# Design review: a minibinder for quinol monooxygenase YgiN

The target is quinol monooxygenase YgiN from Alphaproteobacteria.

Target sequence: MFTLTAILRAKPGHEDKVKAALLKVGAFAREQEPDTAGFFVSQSAEDARVFVTHERFADQAAMDRHNQGAGSKGFFAEAGDLLDGPVTVVTGPEIFEK

Starting binder sequence: MSRREYRRRARFYLRRALRLAERVRRGGGERELADAVAEALRLLKEAGEEEAVEDLAGARRIFQLKGPDNDAAYRDFASVIRRLLR

Predicted starting complex, target first:
């Protein structure tokens, strides 16, 4: 598996909108992206504005299809102006799974 | 505020984003770029410029994911901004 982890921060007061937009990406991936093997979203217990995604793909090509796809683009069209600062992204091969 | 006024203000942030996109390729300025793009997106939404919002957000996403050293993603992002500024 190839993975992407993202950290996003919502502008103050926009936490619920960013959350809803992230959940739409997850629903789109589940329904329309068979090559997206996993799409996990968490909200920080320490700071409700902070969200983390962990995304699992068959390979890099599958990740690129997701990132260029309507779900991912739709998120940034809907919520891109609601983000506080840049999105942090780390990608790489999955080296362990339980 | 009128749609024309929102577009005018969006153009300020679009020009700023274009300069910052070049700057981040040399290092630094990532927060400033993110802020300029977020403000441009907000103003374009207020102006009812839905296609511009989609194009800017999409190109920004790819540039962010590919990183500042990716020439194609940079050129595509810059090209979208320049088209919106015409």
């Amino acid at each position: 598996m190839f993975t992407l982890t993202a950290i996003l921060r919502a502008k103050p007061g926009h936490e619920d909108k960013v959350k809803a937009a992230l959940l739409k990406v997850g629903a789109f991936a589940r329904e329309q992206e068979p090559d997206t093997a996993g799409f996990f979203v968490s909200q920080s217990a320490e700071d409700a504005r902070v969200f983390v995604t962990h995304e699992r793909f068959a390979d890099q090509a599958a990740m690129d299809r997701h990132n260029q796809g309507a779900g991912s683009k739709g998120f940034f069209a809907e919520a891109g102006d609601l983000l506080d600062g840049p999105v942090t992204v780390v990608t790489g091969p999955e080296i362990f799974e339980k | 505020m009128s749609r024309r006024e929102y577009r005018r203000r969006a153009r300020f942030y679009l020009r700023r984003a274009l300069r910052l996109a070049e700057r981040v390729r040399r290092g630094g300025g990532e927060r400033e770029l993110a802020d300029a793009v977020a403000e441009a997106l907000r103003l374009l939404k207020e102006a009812g410029e839905e296609e511009a919002v989609e194009d800017l957000a999409g190109a920004r996403r790819i540039f962010q994911l590919k990183g500042p050293d990716n020439d194609a993603a940079y050129r595509d992002f810059a090209s979208v901004i320049r088209r919106l500024l015409r």

All structures and effects described here come from computational prediction, not from measurement.

## 1. Position 45

The first candidate has leucine in place of the binder's Lys45, which hydrogen-bonds to the target backbone at Ala77 and Glu78 and forms a salt bridge with target Asp81. Versus the starting design, the initial incumbent, it is predicted to bind far worse. No reliable pose emerges, probably because leucine can make none of those polar contacts. Lys45 stays.

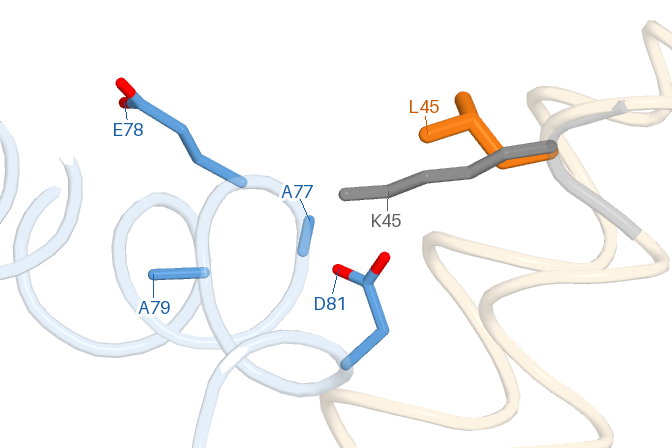
Leucine (orange) in place of binder Lys45 (gray), overlaid on the earlier pose, with target Ala77, Glu78 and Asp81 (blue). In every panel, a dashed line is a polar contact in that particular model; the discussion ignores those that don't recur across predictions.

## 2. Position 57

Leucine goes in place of Ala57, on the binder's third helix, which rests against target Phe76 and Ala77. Judged against the incumbent, the mutation confers greatly diminished predicted binding and is dropped. The binder cannot be placed with confidence, suggesting that this spot has room for little more than a methyl group.

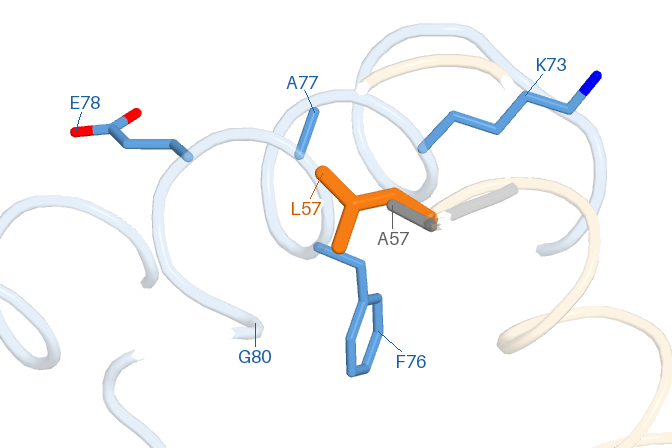
Leucine in place of binder Ala57, overlaid on the earlier pose, with target Phe76 and Ala77.

## 3. Positions 35, 54 and 57

The binder takes glutamate in place of Asp35, valine in place of Glu54 and glutamine in place of Ala57. The two original acids graze target Gly85 and Ala77, respectively, while the alanine meets target Phe76 and Ala77. With these mutations, the modelled complex seems much more loosely bound, and none is kept. Its pose is uncertain. Crowding at position 57 would fit the leucine result, though the other mutations may contribute.

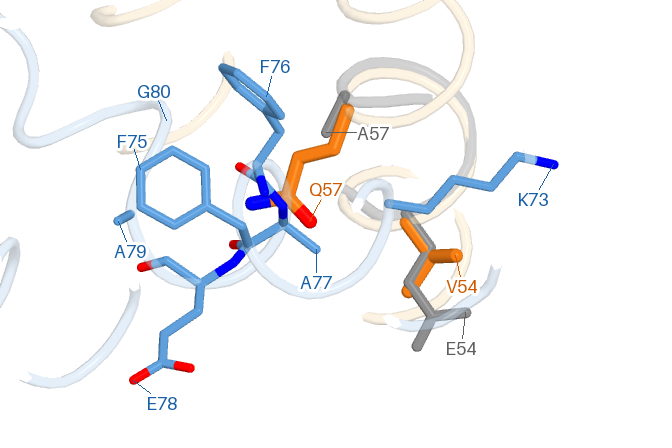
Glutamine and valine in place of binder Ala57 and Glu54, overlaid on the earlier pose, with target Phe76 and Ala77.

## 4. Positions 38, 61 and 62

This candidate has serine in place of Ala38, tyrosine in place of Arg61 and asparagine in place of Ile62. On the target, the alanine touches Asp81, the arginine hydrogen-bonds to Ser72 and lies against Phe76, and the isoleucine contacts Gln68. Given all three, the binder is expected to bind better, and it becomes the incumbent.

The serine hydrogen-bonds to target Lys11 and the backbone of target Asp81. The tyrosine meets target Asn67 and Phe76, the asparagine has no lasting partner, and binder Ala57 loses target Ala77. Aromatic packing may help, but no mutation can be credited alone.

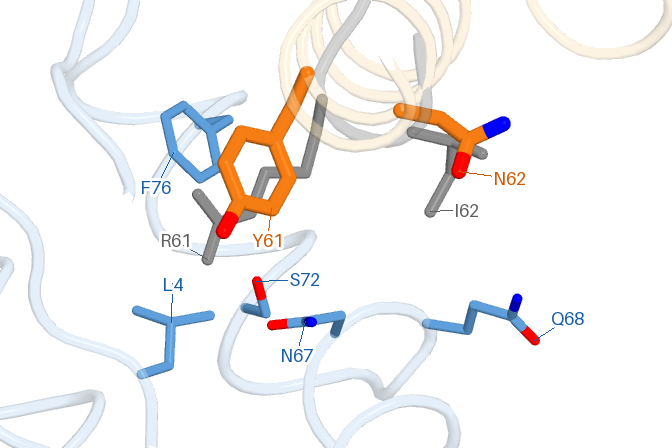
Tyrosine and asparagine in place of binder Arg61 and Ile62, with target Asn67, Gln68, Ser72 and Phe76.

## 5. Position 61

Tryptophan goes in place of binder Tyr61, which sits against target Asn67 and Phe76. The variant's engagement with the target is predicted to intensify, and it is carried forward. The indole hydrogen-bonds to target Ser72 and covers target Phe76, Val87 and Val89. The larger ring probably fills this hydrophobic patch better while offering a donor to its polar edge.

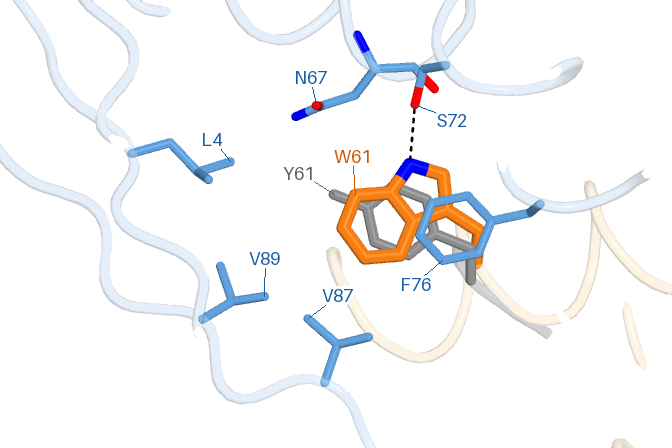
Tryptophan in place of binder Tyr61, with target Ser72, Phe76, Val87 and Val89.

## 6. Position 31

Here glutamate stands in place of Arg31, on the binder's second helix, which forms a salt bridge with target Asp84 and touches target Gly85. Versus the incumbent, the candidate is predicted to bind far worse, so Arg31 remains. No dependable pose is found. Reversing the charge plausibly turns attraction to the target aspartate into repulsion.

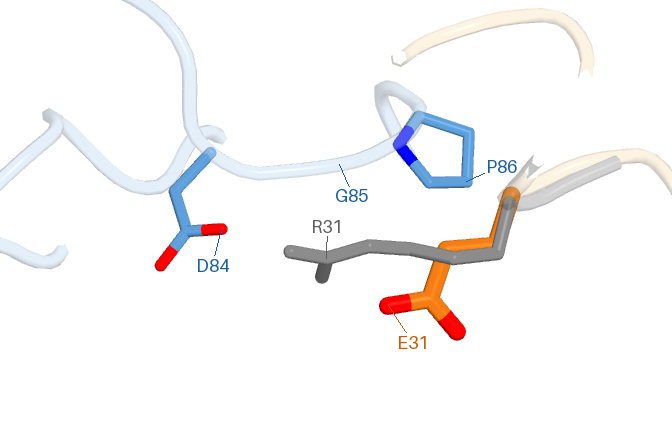
Glutamate in place of binder Arg31, overlaid on the earlier pose, with target Asp84, Gly85 and Pro86.

## 7. Positions 38, 45 and 62

The binder receives valine in place of Ser38, arginine in place of Lys45 and isoleucine in place of Asn62. On the target, the serine bonds to Lys11 and Asp81, the lysine holds Ala77, Glu78 and Asp81, and the asparagine brushes Gln68. Judged against the incumbent, the set confers sharply diminished computed binding and is discarded.

Valine touches target Asp81 without serine's hydrogen bonds, arginine misses the target Glu78 backbone, and binder Trp61 loses target Val89. These losses may outweigh the added packing, including isoleucine's against target Asn67 and Gln68.

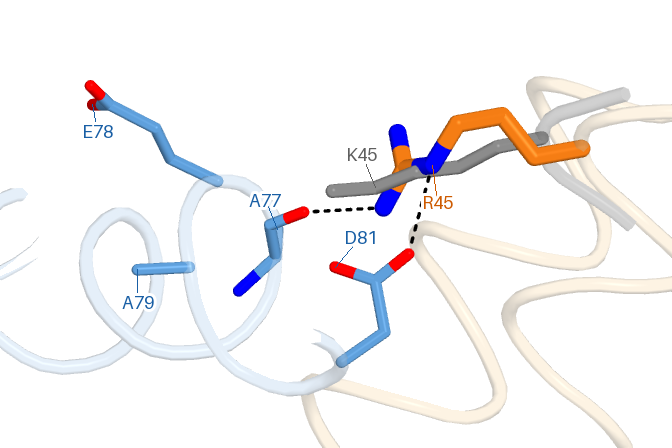
Arginine in place of binder Lys45, with target Ala77, Glu78 and Asp81.

## 8. Position 65

Arginine goes in place of binder Leu65, which lies against target Asn67 and Val89. With this mutation, the modelled complex seems much more loosely bound, and Leu65 stays. Arginine gains a salt bridge to target Asp64 but gives up target Val89. The ion pair is apparently a poor substitute for nonpolar cover beside the tryptophan.

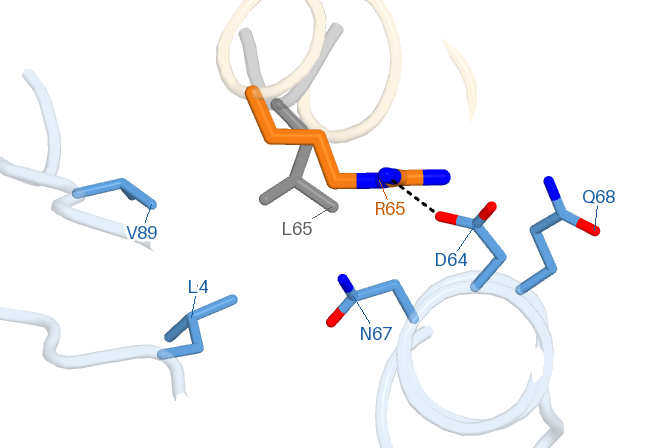
Arginine in place of binder Leu65, with target Asp64, Asn67 and Val89.

## 9. Positions 60, 61 and 65

This candidate carries serine in place of Arg60, arginine in place of Trp61 and phenylalanine in place of Leu65. On the target, the original arginine skims Pro86, the tryptophan engages Ser72 and the hydrophobic patch, and the leucine meets Asn67 and Val89. Given these mutations, the binder is expected to bind far worse, so the incumbent stands.

Serine makes no stable contact, and phenylalanine meets target Phe76 and Val89. The new arginine keeps target Ser72 and Phe76 and bonds to the target Asn67 backbone, but reaches neither valine. Losing the indole is a plausible cause, though it is not isolated.

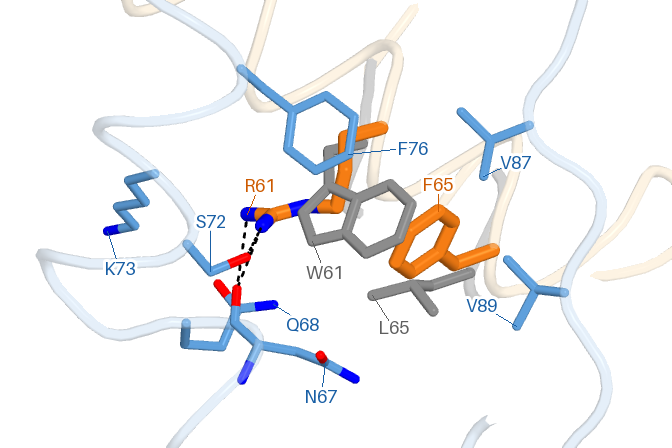
Arginine and phenylalanine in place of binder Trp61 and Leu65, with target Asn67, Ser72, Phe76 and Val89.

## 10. Positions 34, 41 and 65

The binder takes proline in place of Ala34 and phenylalanine in place of both Leu41 and Leu65. Their target partners are, respectively, Gly85 with Pro86, Gly80, and Asn67 with Val89. The variant's predicted engagement fades sharply, and it is set aside. Without a trustworthy pose the cause is unclear: proline may distort the second helix, or either ring may crowd the interface.

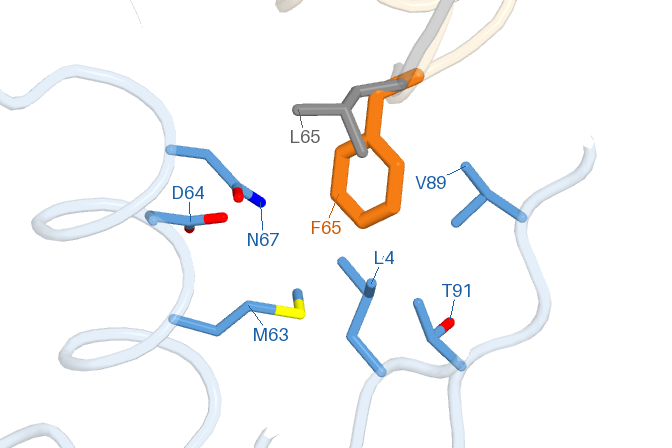
Phenylalanine in place of binder Leu65, with target Asn67 and Val89.

## 11. Position 41

Phenylalanine in place of binder Leu41, which contacts target Gly80, now comes alone. Versus the incumbent, it is predicted to bind far worse and is not kept. The ring touches target Gly80 and Asp81, but binder Trp61 loses its hydrogen bond to target Ser72. Extra bulk here may disturb the fit farther along the interface.

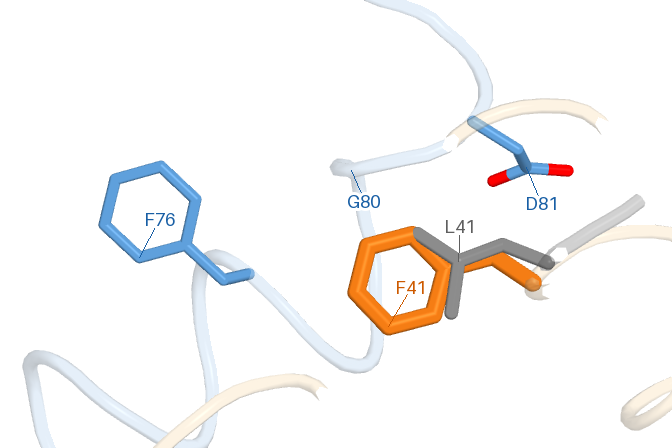
Phenylalanine in place of binder Leu41, with target Phe76, Gly80 and Asp81.

## 12. Positions 41 and 42

The candidate has glutamate in place of Leu41 and methionine in place of Arg42, which touch target Gly80 and Asp81, respectively. Judged against the incumbent, the pair confers greatly diminished predicted binding and is dropped. Glutamate hydrogen-bonds to the backbone of target Asp81, and methionine rests against the same residue. Adding an acid and removing a positive charge beside that aspartate is probably unfavorable.

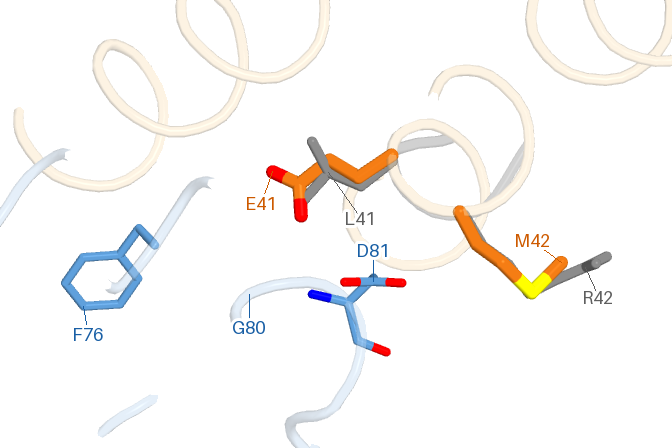
Glutamate and methionine in place of binder Leu41 and Arg42, with target Gly80 and Asp81.

## 13. Position 53

Leucine goes in place of binder Val53, which sits against target Ala77. With it, the modelled complex seems about as tightly bound, and Val53 stays. Leucine only grazes that alanine, and binder Lys45 loses its hydrogen bond there. Packing against target Asp81 passes from binder Lys45 to Leu41, so small shifts may roughly cancel.

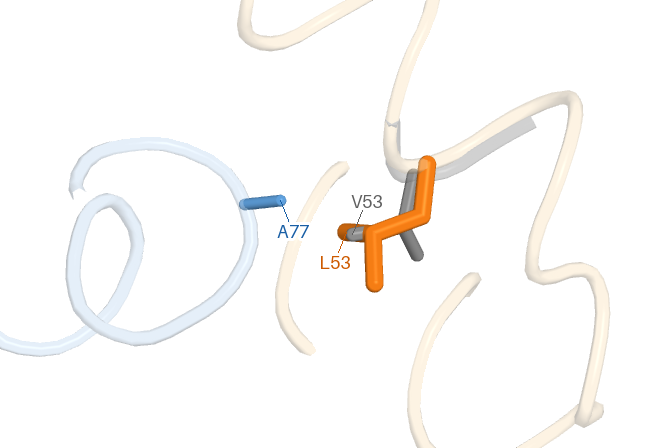
Leucine in place of binder Val53, with target Ala77.

## 14. Position 62

This candidate has tyrosine in place of Asn62, which scarcely reaches target Gln68. Given tyrosine, the binder is expected to bind far worse, so Asn62 remains. The ring meets target Asp64, Asn67 and Gln68, and the pose shifts. Binder Asp55 gains a salt bridge to target Lys73, but binder Arg31 loses target Asp84 and Gly85. The new contacts seem to cost a more valuable anchor.

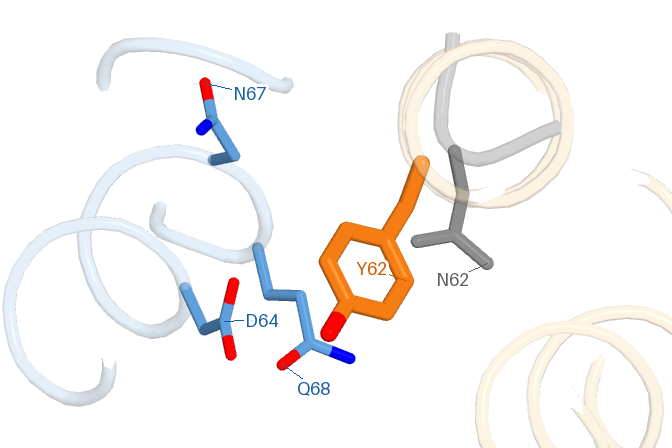
Tyrosine in place of binder Asn62, with target Asp64, Asn67 and Gln68.

## 15. Position 60

Tyrosine goes in place of binder Arg60, which lightly touches target Pro86. The variant's engagement is predicted to intensify, making it the incumbent. Tyrosine's contact is just as marginal, while binder Leu41 gains packing against target Asp81 and binder Gln64 loses packing against target Val87. The contacts do not clearly explain the gain.

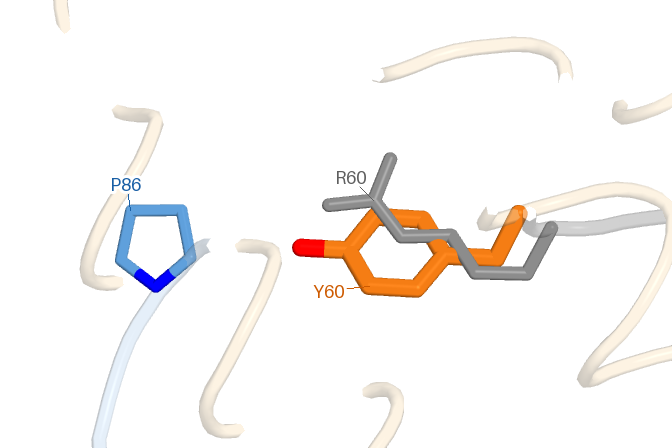
Tyrosine in place of binder Arg60, with target Pro86.

## 16. Positions 38 and 58

The binder takes alanine in place of Ser38, which hydrogen-bonds to target Lys11 and Asp81, and histidine in place of Gly58, which has no consistent target partner. Versus the incumbent, the candidate is predicted to bind better, and both mutations are kept.

Alanine rests against target Asp81. Histidine hydrogen-bonds to target Gln68 and touches target Lys73, while binder Trp61 gains a hydrogen bond to target Asn67. The new contacts may help, as may a steadier helix without glycine, but the two mutations' effects cannot be separated.

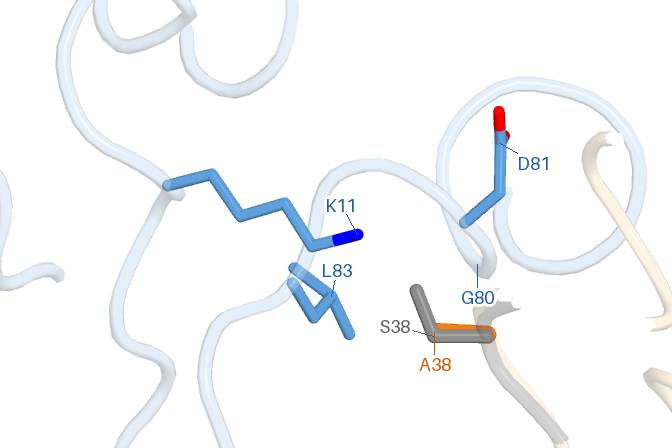
Alanine in place of binder Ser38, with target Lys11 and Asp81.

## 17. Position 62

Arginine goes in place of binder Asn62, which brushes target Gln68. Judged against the incumbent, it confers essentially no change in predicted binding, and Asn62 stays. Arginine finds no lasting partner, which may be why it is tolerated where tyrosine shifts the pose.

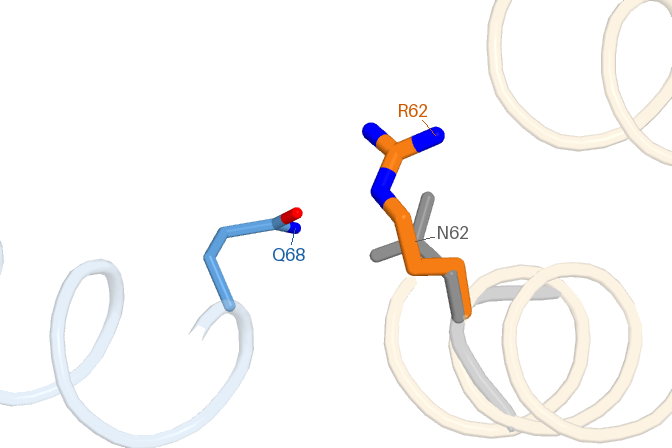
Arginine in place of binder Asn62, with target Gln68.

## What the predictions favor

The best design is candidate 16, predicted to bind far better than the start, with a confidently modelled interface. It differs from the start at His58, Tyr60, Trp61 and Asn62.

Final binder sequence: MSRREYRRRARFYLRRALRLAERVRRGGGERELADAVAEALRLLKEAGEEEAVEDLAHAYWNFQLKGPDNDAAYRDFASVIRRLLR

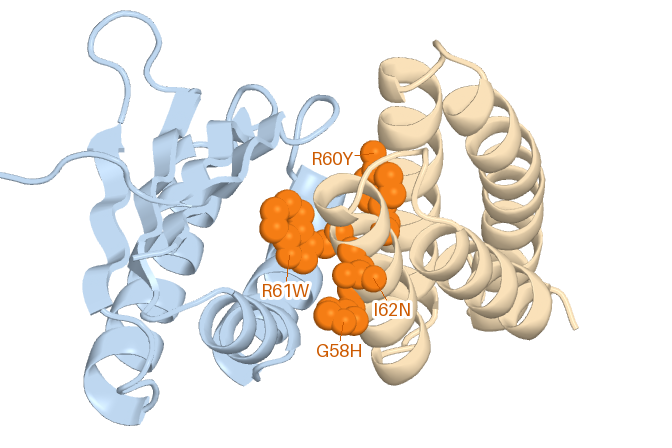
The final complex, with the target pale blue, the binder pale orange and side chains that differ from the start as orange spheres.

On the binder's second helix, the predictions favor positive charges facing the target's acids: Arg31 for target Asp84, and Lys45 for target Asp81 and the nearby backbone. Between them, they favor small residues at 34 and 38 and leucine at 41, although 34 and 38 change only in combinations.

On the third helix, they favor tryptophan at 61 over target Phe76, Val87 and Val89, flanked by alanine at 57 and leucine at 65. Tyrosine is preferred at 60 for unclear reasons, histidine at 58 probably helps near target Gln68, and position 62 needs no firm contact.

The changes to avoid are acids facing the target's aspartates, leucine at 45, bulk at 57, phenylalanine at 41, arginine at 65 and tyrosine at 62. In these predictions, extra contacts do not pay when they displace existing anchors.